The target is a GAF domain-containing protein from Cyanophyceae.

Target sequence: MARQITGDLQQQLAVDRVVLYYFYRQWKGQVTFEALSDPKFSIFGSTGPDACFNDEYAALYLAGRVRAIADIKTEPIADCHRDFLRSIQVRANLVVPVLIPQGLWGLIVAHHCQSTRPWTEIEINAMQQGAEALALAPSIRGIREV

Starting binder sequence: SNNYFDGLGLSDKQIRAFLKVIFRLLYEAEEEGIDLNDPHALQVFVEKVMKRFLEENPDVIEDEEEMEKLLEEKEDEIKQIIKDFSNL

Structure prediction before any mutation:
Amino acid sequence: MARQITGDLQQQLAVDRVVLYYFYRQWKGQVTFEALSDPKFSIFGSTGPDACFNDEYAALYLAGRVRAIADIKTEPIADCHRDFLRSIQVRANLVVPVLIPQGLWGLIVAHHCQSTRPWTEIEINAMQQGAEALALAPSIRGIREV
Amino acid sequence: SNNYFDGLGLSDKQIRAFLKVIFRLLYEAEEEGIDLNDPHALQVFVEKVMKRFLEENPDVIEDEEEMEKLLEEKEDEIKQIIKDFSNL
């Protein structure tokens, strides 16, 4: 499911990267799935979000925040966030939360690296639908078979 | 919370290394057509994950024998984590 969701989103949005960050600790995430336009964009296993991600930013995503940045060079964002995105070749960034009853499980993130990208409502809705589908998977909610 | 690793006694660095092994090997298992819903296949896979983690990560493991003992003690929890991730 997650591999198919990230793959389908990458193709539908025609972006350079779609990744799934799983939070293994409070606000410490790791890329677990990725779909790429080119292998050179791989960030598999890398950590995120950036060093300045904190309880206040997490609360926004817990409330359903969608963060769309058409151009990291011009968007008024914290330097730590801009530096992190630049270090992984990001030019445009779209983030949606994966929300489960237990909290913020992770983030689905779309990156375009080759140019700026104004994110459309259709693309944002597609990302949110992917996150909602993932959040409904029985395994993500910790269902155990005895 | 949603932290599968609570109570396993792993440091943040060890969790990151463990996750990287898990997801790399899950990718390989899918490419090979291995059905991790089969209990035997899952057991073999879990043992492979634990062995690969120990082999590839000497820099985050101070005592390999103690880590191996910890992984064996928590094997049921680790198996459930891997099964859950395999069905994502």
């Amino acid at each position: 499911m997650a591999r198919q969701i990230t793959g389908d989103l990458q193709q539908q949005l025609a972006v350079d990267r779609v990744v799934l960050y799983y939070f293994y600790r409070q606000w410490k995430g790791q890329v677990t799935f990725e779909a790429l336009s080119d292998p050179k964009f791989s960030i598999f296993g890398s950590t995120g979000p950036d060093a300045c991600f904190n309880d206040e930013y997490a609360a926004l995503y817990l409330a359903g925040r969608v963060r769309a940045i058409a151009d990291i060079k011009t968007e008024p964002i914290a330097d730590c966030h801009r530096d992190f995105l630049r270090s992984i070749q990001v030019r445009a960034n779209l983030v949606v939360p994966v929300l489960i009853p237990q909290g913020l499980w992770g983030l689905i993130v779309a990156h375009h690296c080759q140019s700026t990208r104004p994110w459309t409502e259709i693309e944002i809705n597609a990302m949110q639908q992917g996150a909602e589908a993932l959040a409904l998977a029985p395994s993500i909610r910790g269902i155990r078979e005895v | 919370s949603n932290n599968y690793f609570d109570g396993l006694g792993l440091s943040d660095k060890q969790i990151r290394a463990f996750l990287k092994v898990i997801f790399r090997l899950l990718y390989e298992a899918e490419e090979e057509g291995i059905d991790l819903n089969d209990p035997h296949a899952l057991q073999v896979f879990v043992e492979k994950v634990m062995k690969r983690f120990l082999e590839e990560n000497p820099d985050v493991i101070e005592d390999e024998e103690e880590m191996e003992k910890l992984l064996e003690e928590k094997e049921d929890e680790i198996k459930q984590i891997i099964k859950d991730f395999s069905n994502l």

Every structure and outcome here is a computed prediction, with no experimental measurement behind it.

The first step makes two mutations, L19Q and K20R, and predicted recognition of the target deteriorates sharply. Both lie in the binder's first helix, where Leu19 packs against the target's Tyr22, Tyr24 and Gln30, and Lys20 rests on its Phe44 and Gly45. The variant cannot be placed on the target with confidence, so there are no new contacts to compare. A polar amide may suit the aromatic surface poorly, but this step cannot separate the two mutations. The starting design remains the running best.

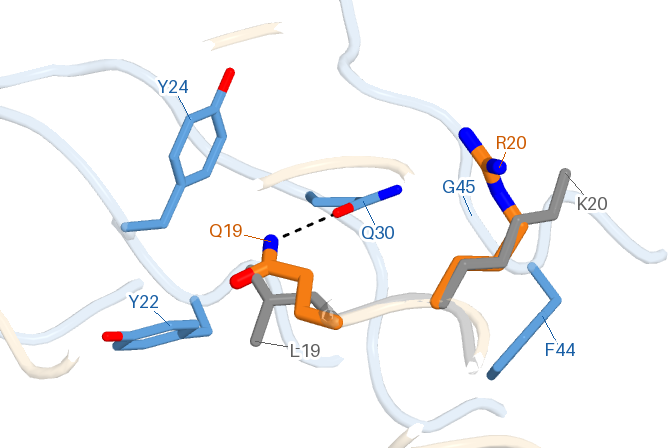
L19Q and K20R near target Tyr22, Tyr24, Gln30, Phe44 and Gly45, with old side chains in gray, new ones in orange and target residues in blue. In every panel, a dashed line is a polar contact in that particular model; the description keeps to bonds found in a majority of the models.

The D12I variant is predicted to bind less tightly than the running best. Asp12, in the first helix, packs against the target's Tyr24 and Arg25 and forms salt bridges with Arg25 and Lys28. Isoleucine still touches both basic residues but cannot pair with their charges. Hydrogen bonds from the binder's Leu10 backbone to target Arg25 and from its Arg16 to target Tyr24 also disappear, although its Lys20 gains a backbone hydrogen bond to target Gln30. This positive patch appears to want an acidic partner, and Asp12 stays.

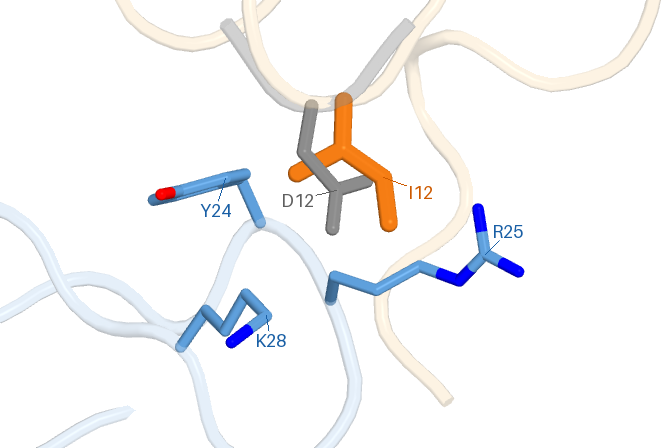
D12I beside target Tyr24, Arg25 and Lys28.

When N3Y and K48L are modeled together, the complex is stabilized. Asn3, in the binder's N-terminal loop, offers a hydrogen bond to the backbone of target Tyr24. Tyrosine instead lies along the target's Phe23, Tyr24, Arg25 and Gln26 and hydrogen-bonds to the Gln26 backbone, while the binder's Asn2 gains packing on target Ile100. Position 48, in the second helix, has no lasting contact with the target as either lysine or leucine. The broad aromatic ring is the more visible explanation, though an effect of Leu48 on the binder's fold cannot be excluded. Both mutations are carried forward.

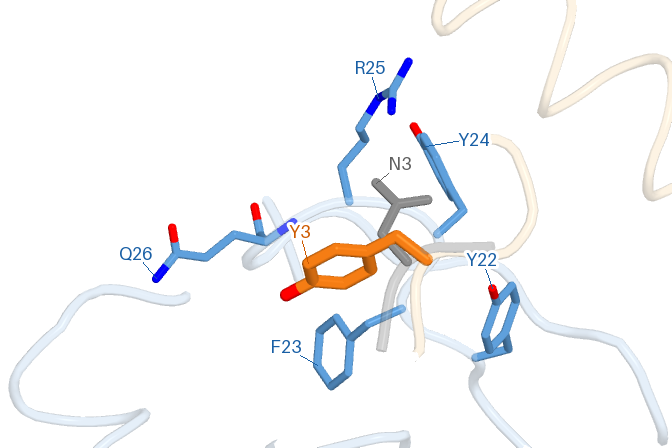
N3Y beside target Tyr22, Phe23, Tyr24, Arg25 and Gln26.

The predicted outcome for S1Y with R24K, compared with the new running best, is a loss. The terminal Ser1 only grazes target Arg144, whereas tyrosine packs on Ile100 and Gln102. In the first helix, lysine at position 24 packs on target Phe44, which the arginine had only brushed. However, the binder's Asn2 loses its packing on target Ile100 and its hydrogen bonds with Tyr22 and Leu104. The new ring may displace its neighbor, though neither mutation is tested alone. Both are discarded.

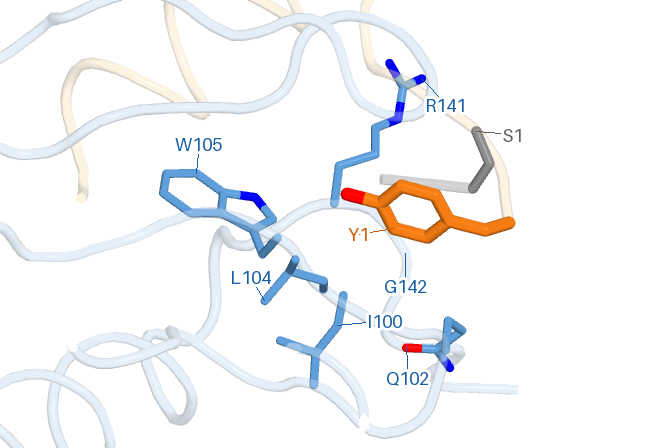
S1Y among target Ile100, Gln102, Leu104, Trp105, Arg141 and Gly142.

Next comes L88A, and its computed consequence for complex formation is a loss. Leu88, the binder's last residue, makes backbone-to-backbone hydrogen bonds with the target's Met1 and Ala2 and packs on Trp105 and Ile140. Alanine keeps the hydrogen bonds and the Ile140 contact but no longer reaches Trp105. This suggests that the larger hydrophobic side chain contributes something the backbone cannot supply, and Leu88 is retained.

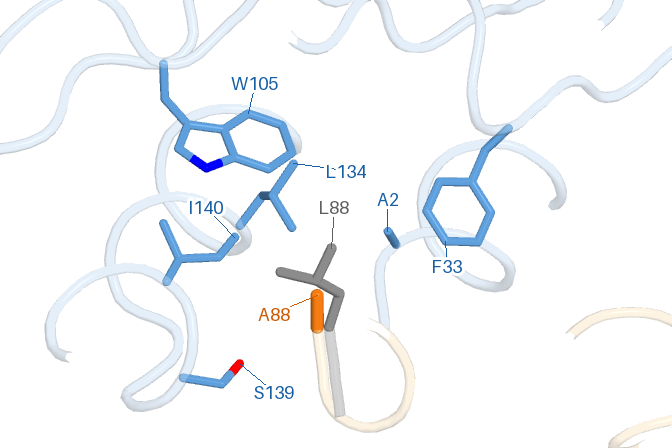
L88A with target Ala2, Phe33, Trp105, Leu134, Ser139 and Ile140.

With F23L, the predicted affinity of the binder rises. Phenylalanine and leucine at this first-helix position both pack on the target's Thr32, Phe33 and Phe44. Elsewhere, the binder's Leu88 gains contact with target Leu134, its Leu19 leaves target Tyr24, and its Asn2 loses a hydrogen bond to the backbone of target Leu104. These shifts do not clearly explain the gain, but a smaller, more flexible hydrophobic group may let the helix settle more comfortably. Leu23 joins the running best.

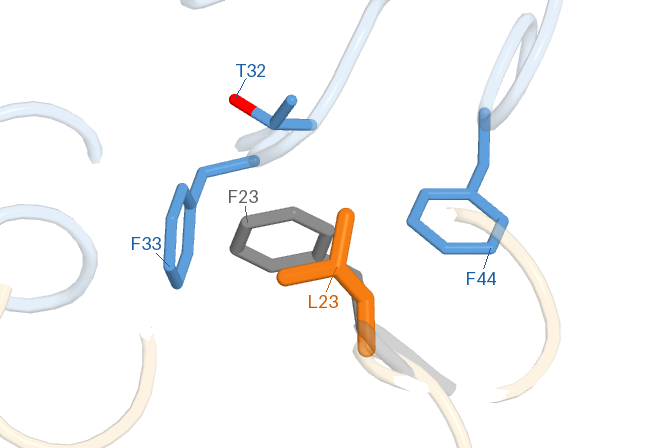
F23L against target Thr32, Phe33 and Phe44.

Should L23Y be made, recognition of the target is expected to deteriorate greatly. Tyrosine touches the same Thr32, Phe33 and Phe44. The binder's Asn2 and Tyr4 lose backbone hydrogen bonds to target Tyr22, and Asn2 trades target Ile100 for Gln102, while its Leu19 regains target Tyr24 and its Asn87 bonds to Ser139. Taken together, the three residues tried here suggest a site with limited room: leucine fits best, phenylalanine less well, and a ring with an added hydroxyl poorly. Leu23 stays.

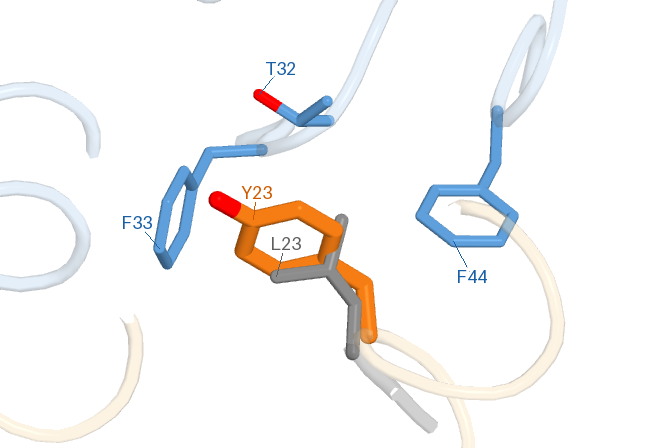
L23Y against target Thr32, Phe33 and Phe44.

The S11T variant is predicted to bind about as tightly as the running best. Ser11 sits in the loop just before the first helix and hardly reaches target Arg25, and the same holds for threonine. The extra methyl group apparently finds nothing to pack against, and the mutation is not adopted.

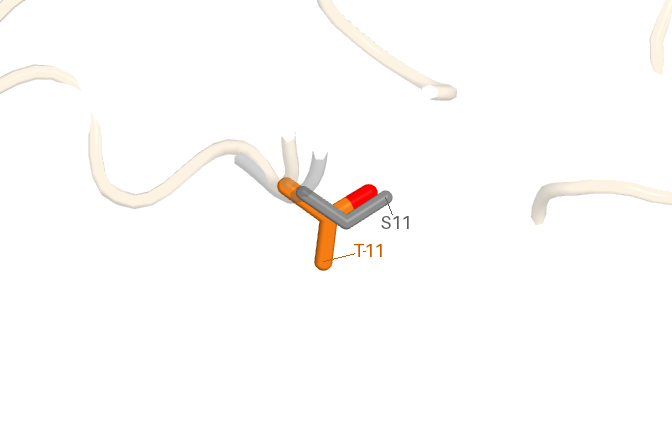
S11T, with no target residue near enough to be drawn.

When Y27A and F85L are modeled together, the complex is strongly destabilized. Tyr27, in the first helix, packs along target Arg3, which alanine scarcely touches. Phe85, in the third helix, packs on target Tyr22, whereas leucine makes no persistent contact. The binder also loses the hydrogen bond from Tyr4 to target Trp105 and the packing of Leu88 on target Leu134. Both smaller side chains seem to fall short of their partners, but their shares of the loss are unknown. Both aromatic residues are kept.

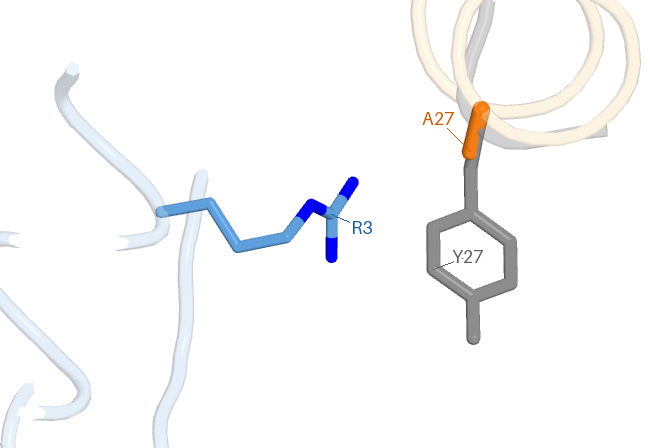
Y27A beside target Arg3.

For D84N, the predicted outcome against the running best is a wash. Asp84, in the third helix, hydrogen-bonds to target Ser139 through its backbone, and asparagine does likewise. The binder's Leu88 also picks up packing on target Ala2. A backbone interaction need not depend on side-chain charge, which probably accounts for the tolerance. Asp84 remains.

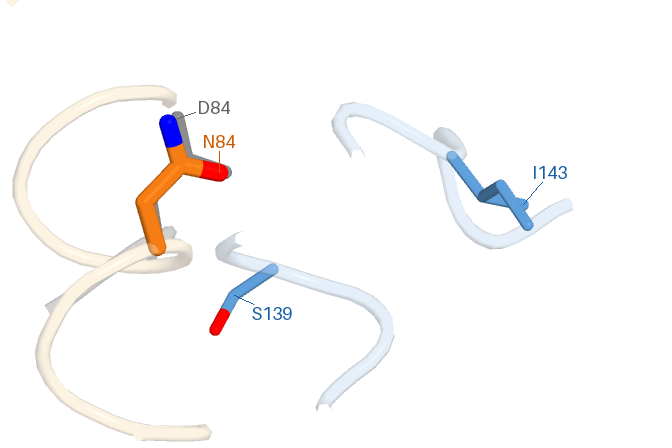
D84N near target Ser139 and Ile143.

The following step pairs R16A with D84N, and the computed consequence for the complex is little or no difference. Arg16, in the first helix, hydrogen-bonds to target Tyr24 and packs on Tyr24, Gln30 and Thr47. Alanine preserves only the backbone hydrogen bond to Gln30. Asn84 now has just a faint contact with target Ser139, and the binder's Asp12 shifts its packing from target Tyr24 to Arg25. Since D84N alone is neutral, the arginine side chain seems dispensable despite its extensive contacts. Neither mutation is carried forward.

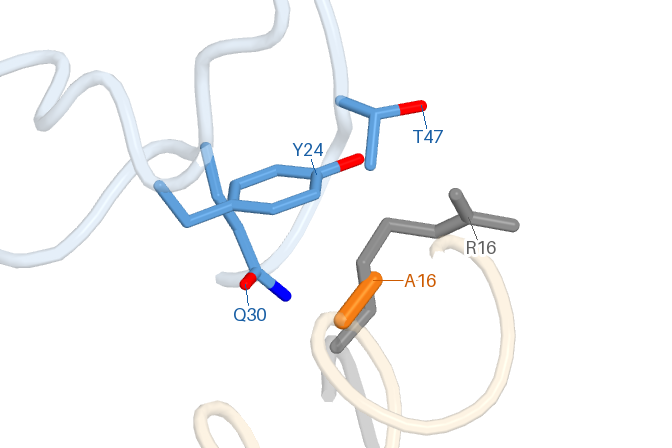
R16A near target Tyr24, Gln30 and Thr47.

With E30Q, predicted affinity stays about where it was. Glu30, in the first helix, forms a salt bridge with target Arg3, and glutamine replaces it with a hydrogen bond. A neutral polar partner appears to be enough here, perhaps because an ion pair exposed to water is worth little. The running best keeps Glu30.

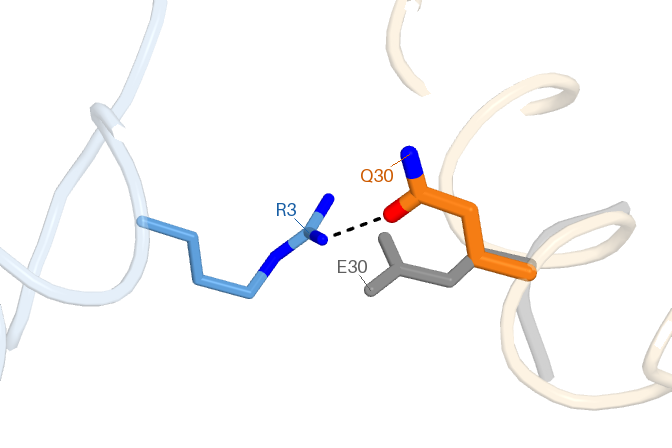
E30Q beside target Arg3.

Should Y3D and L88E be made together, recognition is expected to deteriorate severely. In the running best, Tyr3 covers the target from Phe23 to Gln26, and Leu88 nestles among the target's Phe33, Trp105, Leu134 and Ile140. With acids at both ends of the binder, no reliable arrangement of the complex emerges. Burying a carboxylate among nonpolar groups is costly, and removing the tyrosine sacrifices a broad packing surface, so either change could be responsible. Both are rejected.

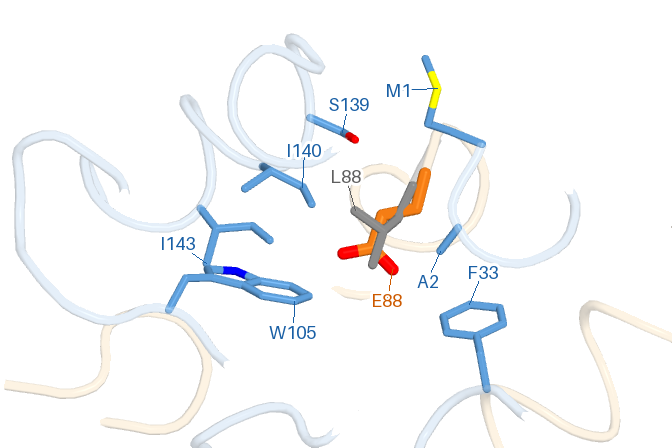
L88E with target Met1, Ala2, Phe33, Trp105, Ser139, Ile140 and Ile143.

The variant carrying L19Q alone is predicted to bind less tightly than the running best. Leu19 packs on target Tyr22 at this stage. Glutamine leaves that ring to hydrogen-bond with target Gln30 and pack on Thr32, and the binder's Leu88 loses target Leu134. The new polar contact apparently does not repay the lost hydrophobic one. The penalty is smaller than in the first step, but the background has changed, so the difference cannot simply be assigned to K20R. Leu19 stays.

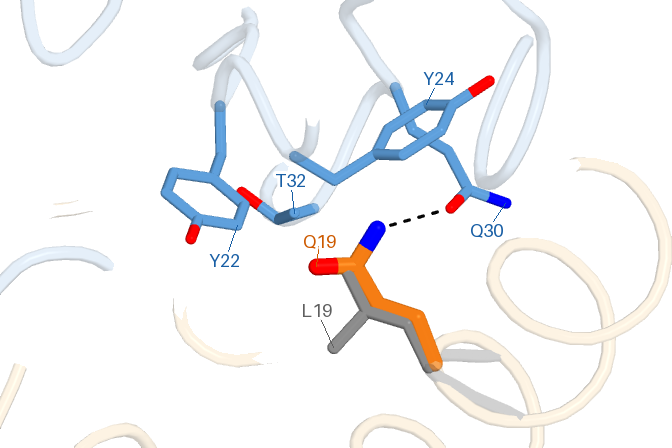
L19Q among target Tyr22, Tyr24, Gln30 and Thr32.

When Y4P is modeled, the complex is stabilized. Tyr4, in the N-terminal loop, packs on target Tyr22, bonds to it through the backbone, and hydrogen-bonds to Trp105. Proline merely skims Tyr22. The binder's Asn2 moves from target Tyr22 and Ile100 to Gln102, its Asp12 gains packing on target Lys28, and its Leu88 gains a backbone hydrogen bond to target Ser139. The contacts at position 4 do not explain the improvement; proline may instead restrict the loop to a shape that suits the rest of the interface. Pro4 enters the running best.

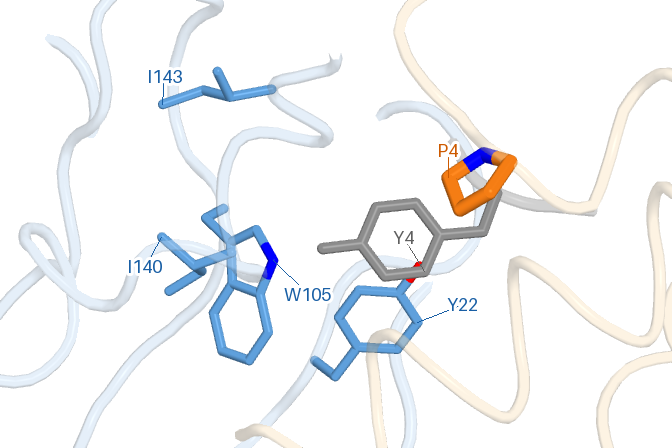
Y4P near target Tyr22, Trp105, Ile140 and Ile143.

The predicted outcome for R16P, relative to this running best, is a wash. Proline loses the arginine's hydrogen bond to target Tyr24 but keeps the packing on Tyr24, Gln30 and Thr47 and the backbone bond to Gln30. The binder's Phe5 gains target Tyr22, while its Asp12 leaves target Tyr24. Proline usually disrupts helices, but it may be tolerated this close to the start of one. As with alanine, the arginine seems replaceable, though it is retained.

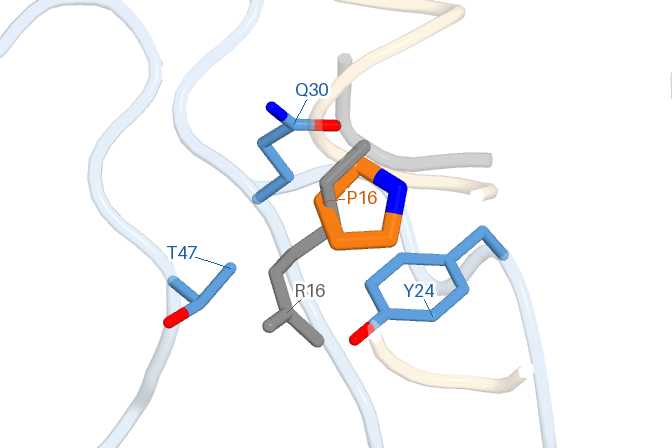
R16P near target Tyr24, Gln30 and Thr47.

With R16H, the predicted affinity falls. Histidine reproduces the arginine's hydrogen bonds and packing with target Tyr24, Gln30 and Thr47. The binder's Phe5, Leu19 and Leu88 even gain packing on target Tyr22, Gln30 and Ala2, respectively, so the contacts do not account for the loss. A stiff imidazole ring might fit less easily than a flexible arginine or a compact alanine or proline. Arg16 stays.

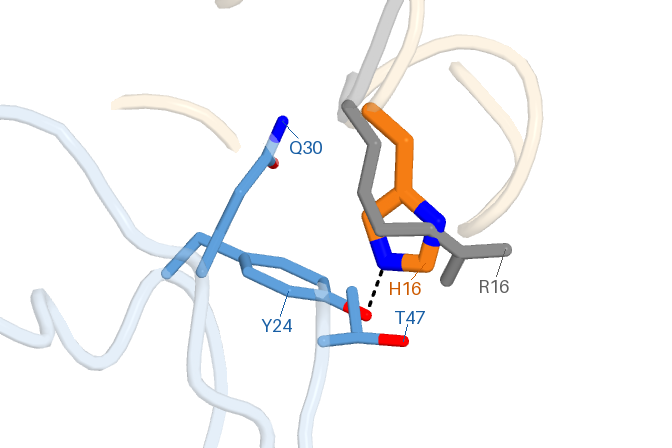
R16H near target Tyr24, Gln30 and Thr47.

The best design overall carries N3Y, Y4P, F23L and K48L. It is predicted to bind far better than the starting design, and its interface is modeled with confidence.

Final binder sequence: SNYPFDGLGLSDKQIRAFLKVILRLLYEAEEEGIDLNDPHALQVFVELVMKRFLEENPDVIEDEEEMEKLLEEKEDEIKQIIKDFSNL

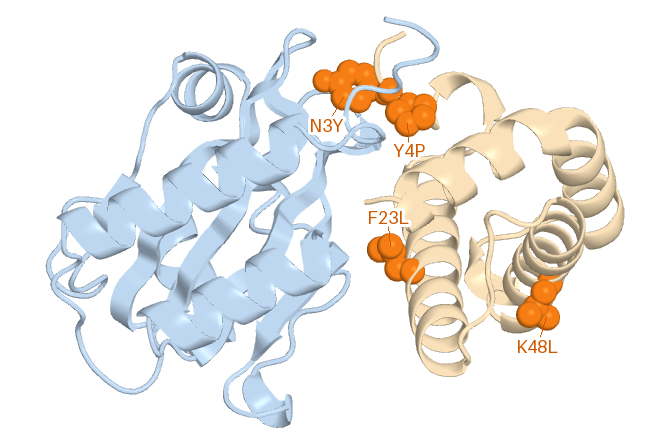
The whole final complex, with the target in pale blue, the binder in pale orange and the side chains that differ from the start as orange spheres.

For this target, the predictions favor a binder that lays a helix across the strands and holds on with both ends of its chain. The helix needs an acid at position 12 for the target's Arg25 and Lys28, a hydrophobic residue at 19 for Tyr22, and a moderately sized hydrophobe such as leucine at 23 for Thr32, Phe33 and Phe44. At the ends, they favor proline at 4 and a full-sized nonpolar side chain at 88 that reaches target Trp105. Tyrosine at 3 and aromatic residues at 27 and 85 are also worth keeping, although that evidence comes from paired mutations.

Binder positions 11, 30 and 84 accept conservative changes, and position 16 tolerates alanine or proline but not histidine. The predictions argue against removing the charge at 12, placing glutamine at 19 or tyrosine at 23, shrinking 88, or putting acids at 3 and 88 together. They also discourage adding contacts for their own sake, since a side chain can touch more of the target while the complex as a whole fares worse.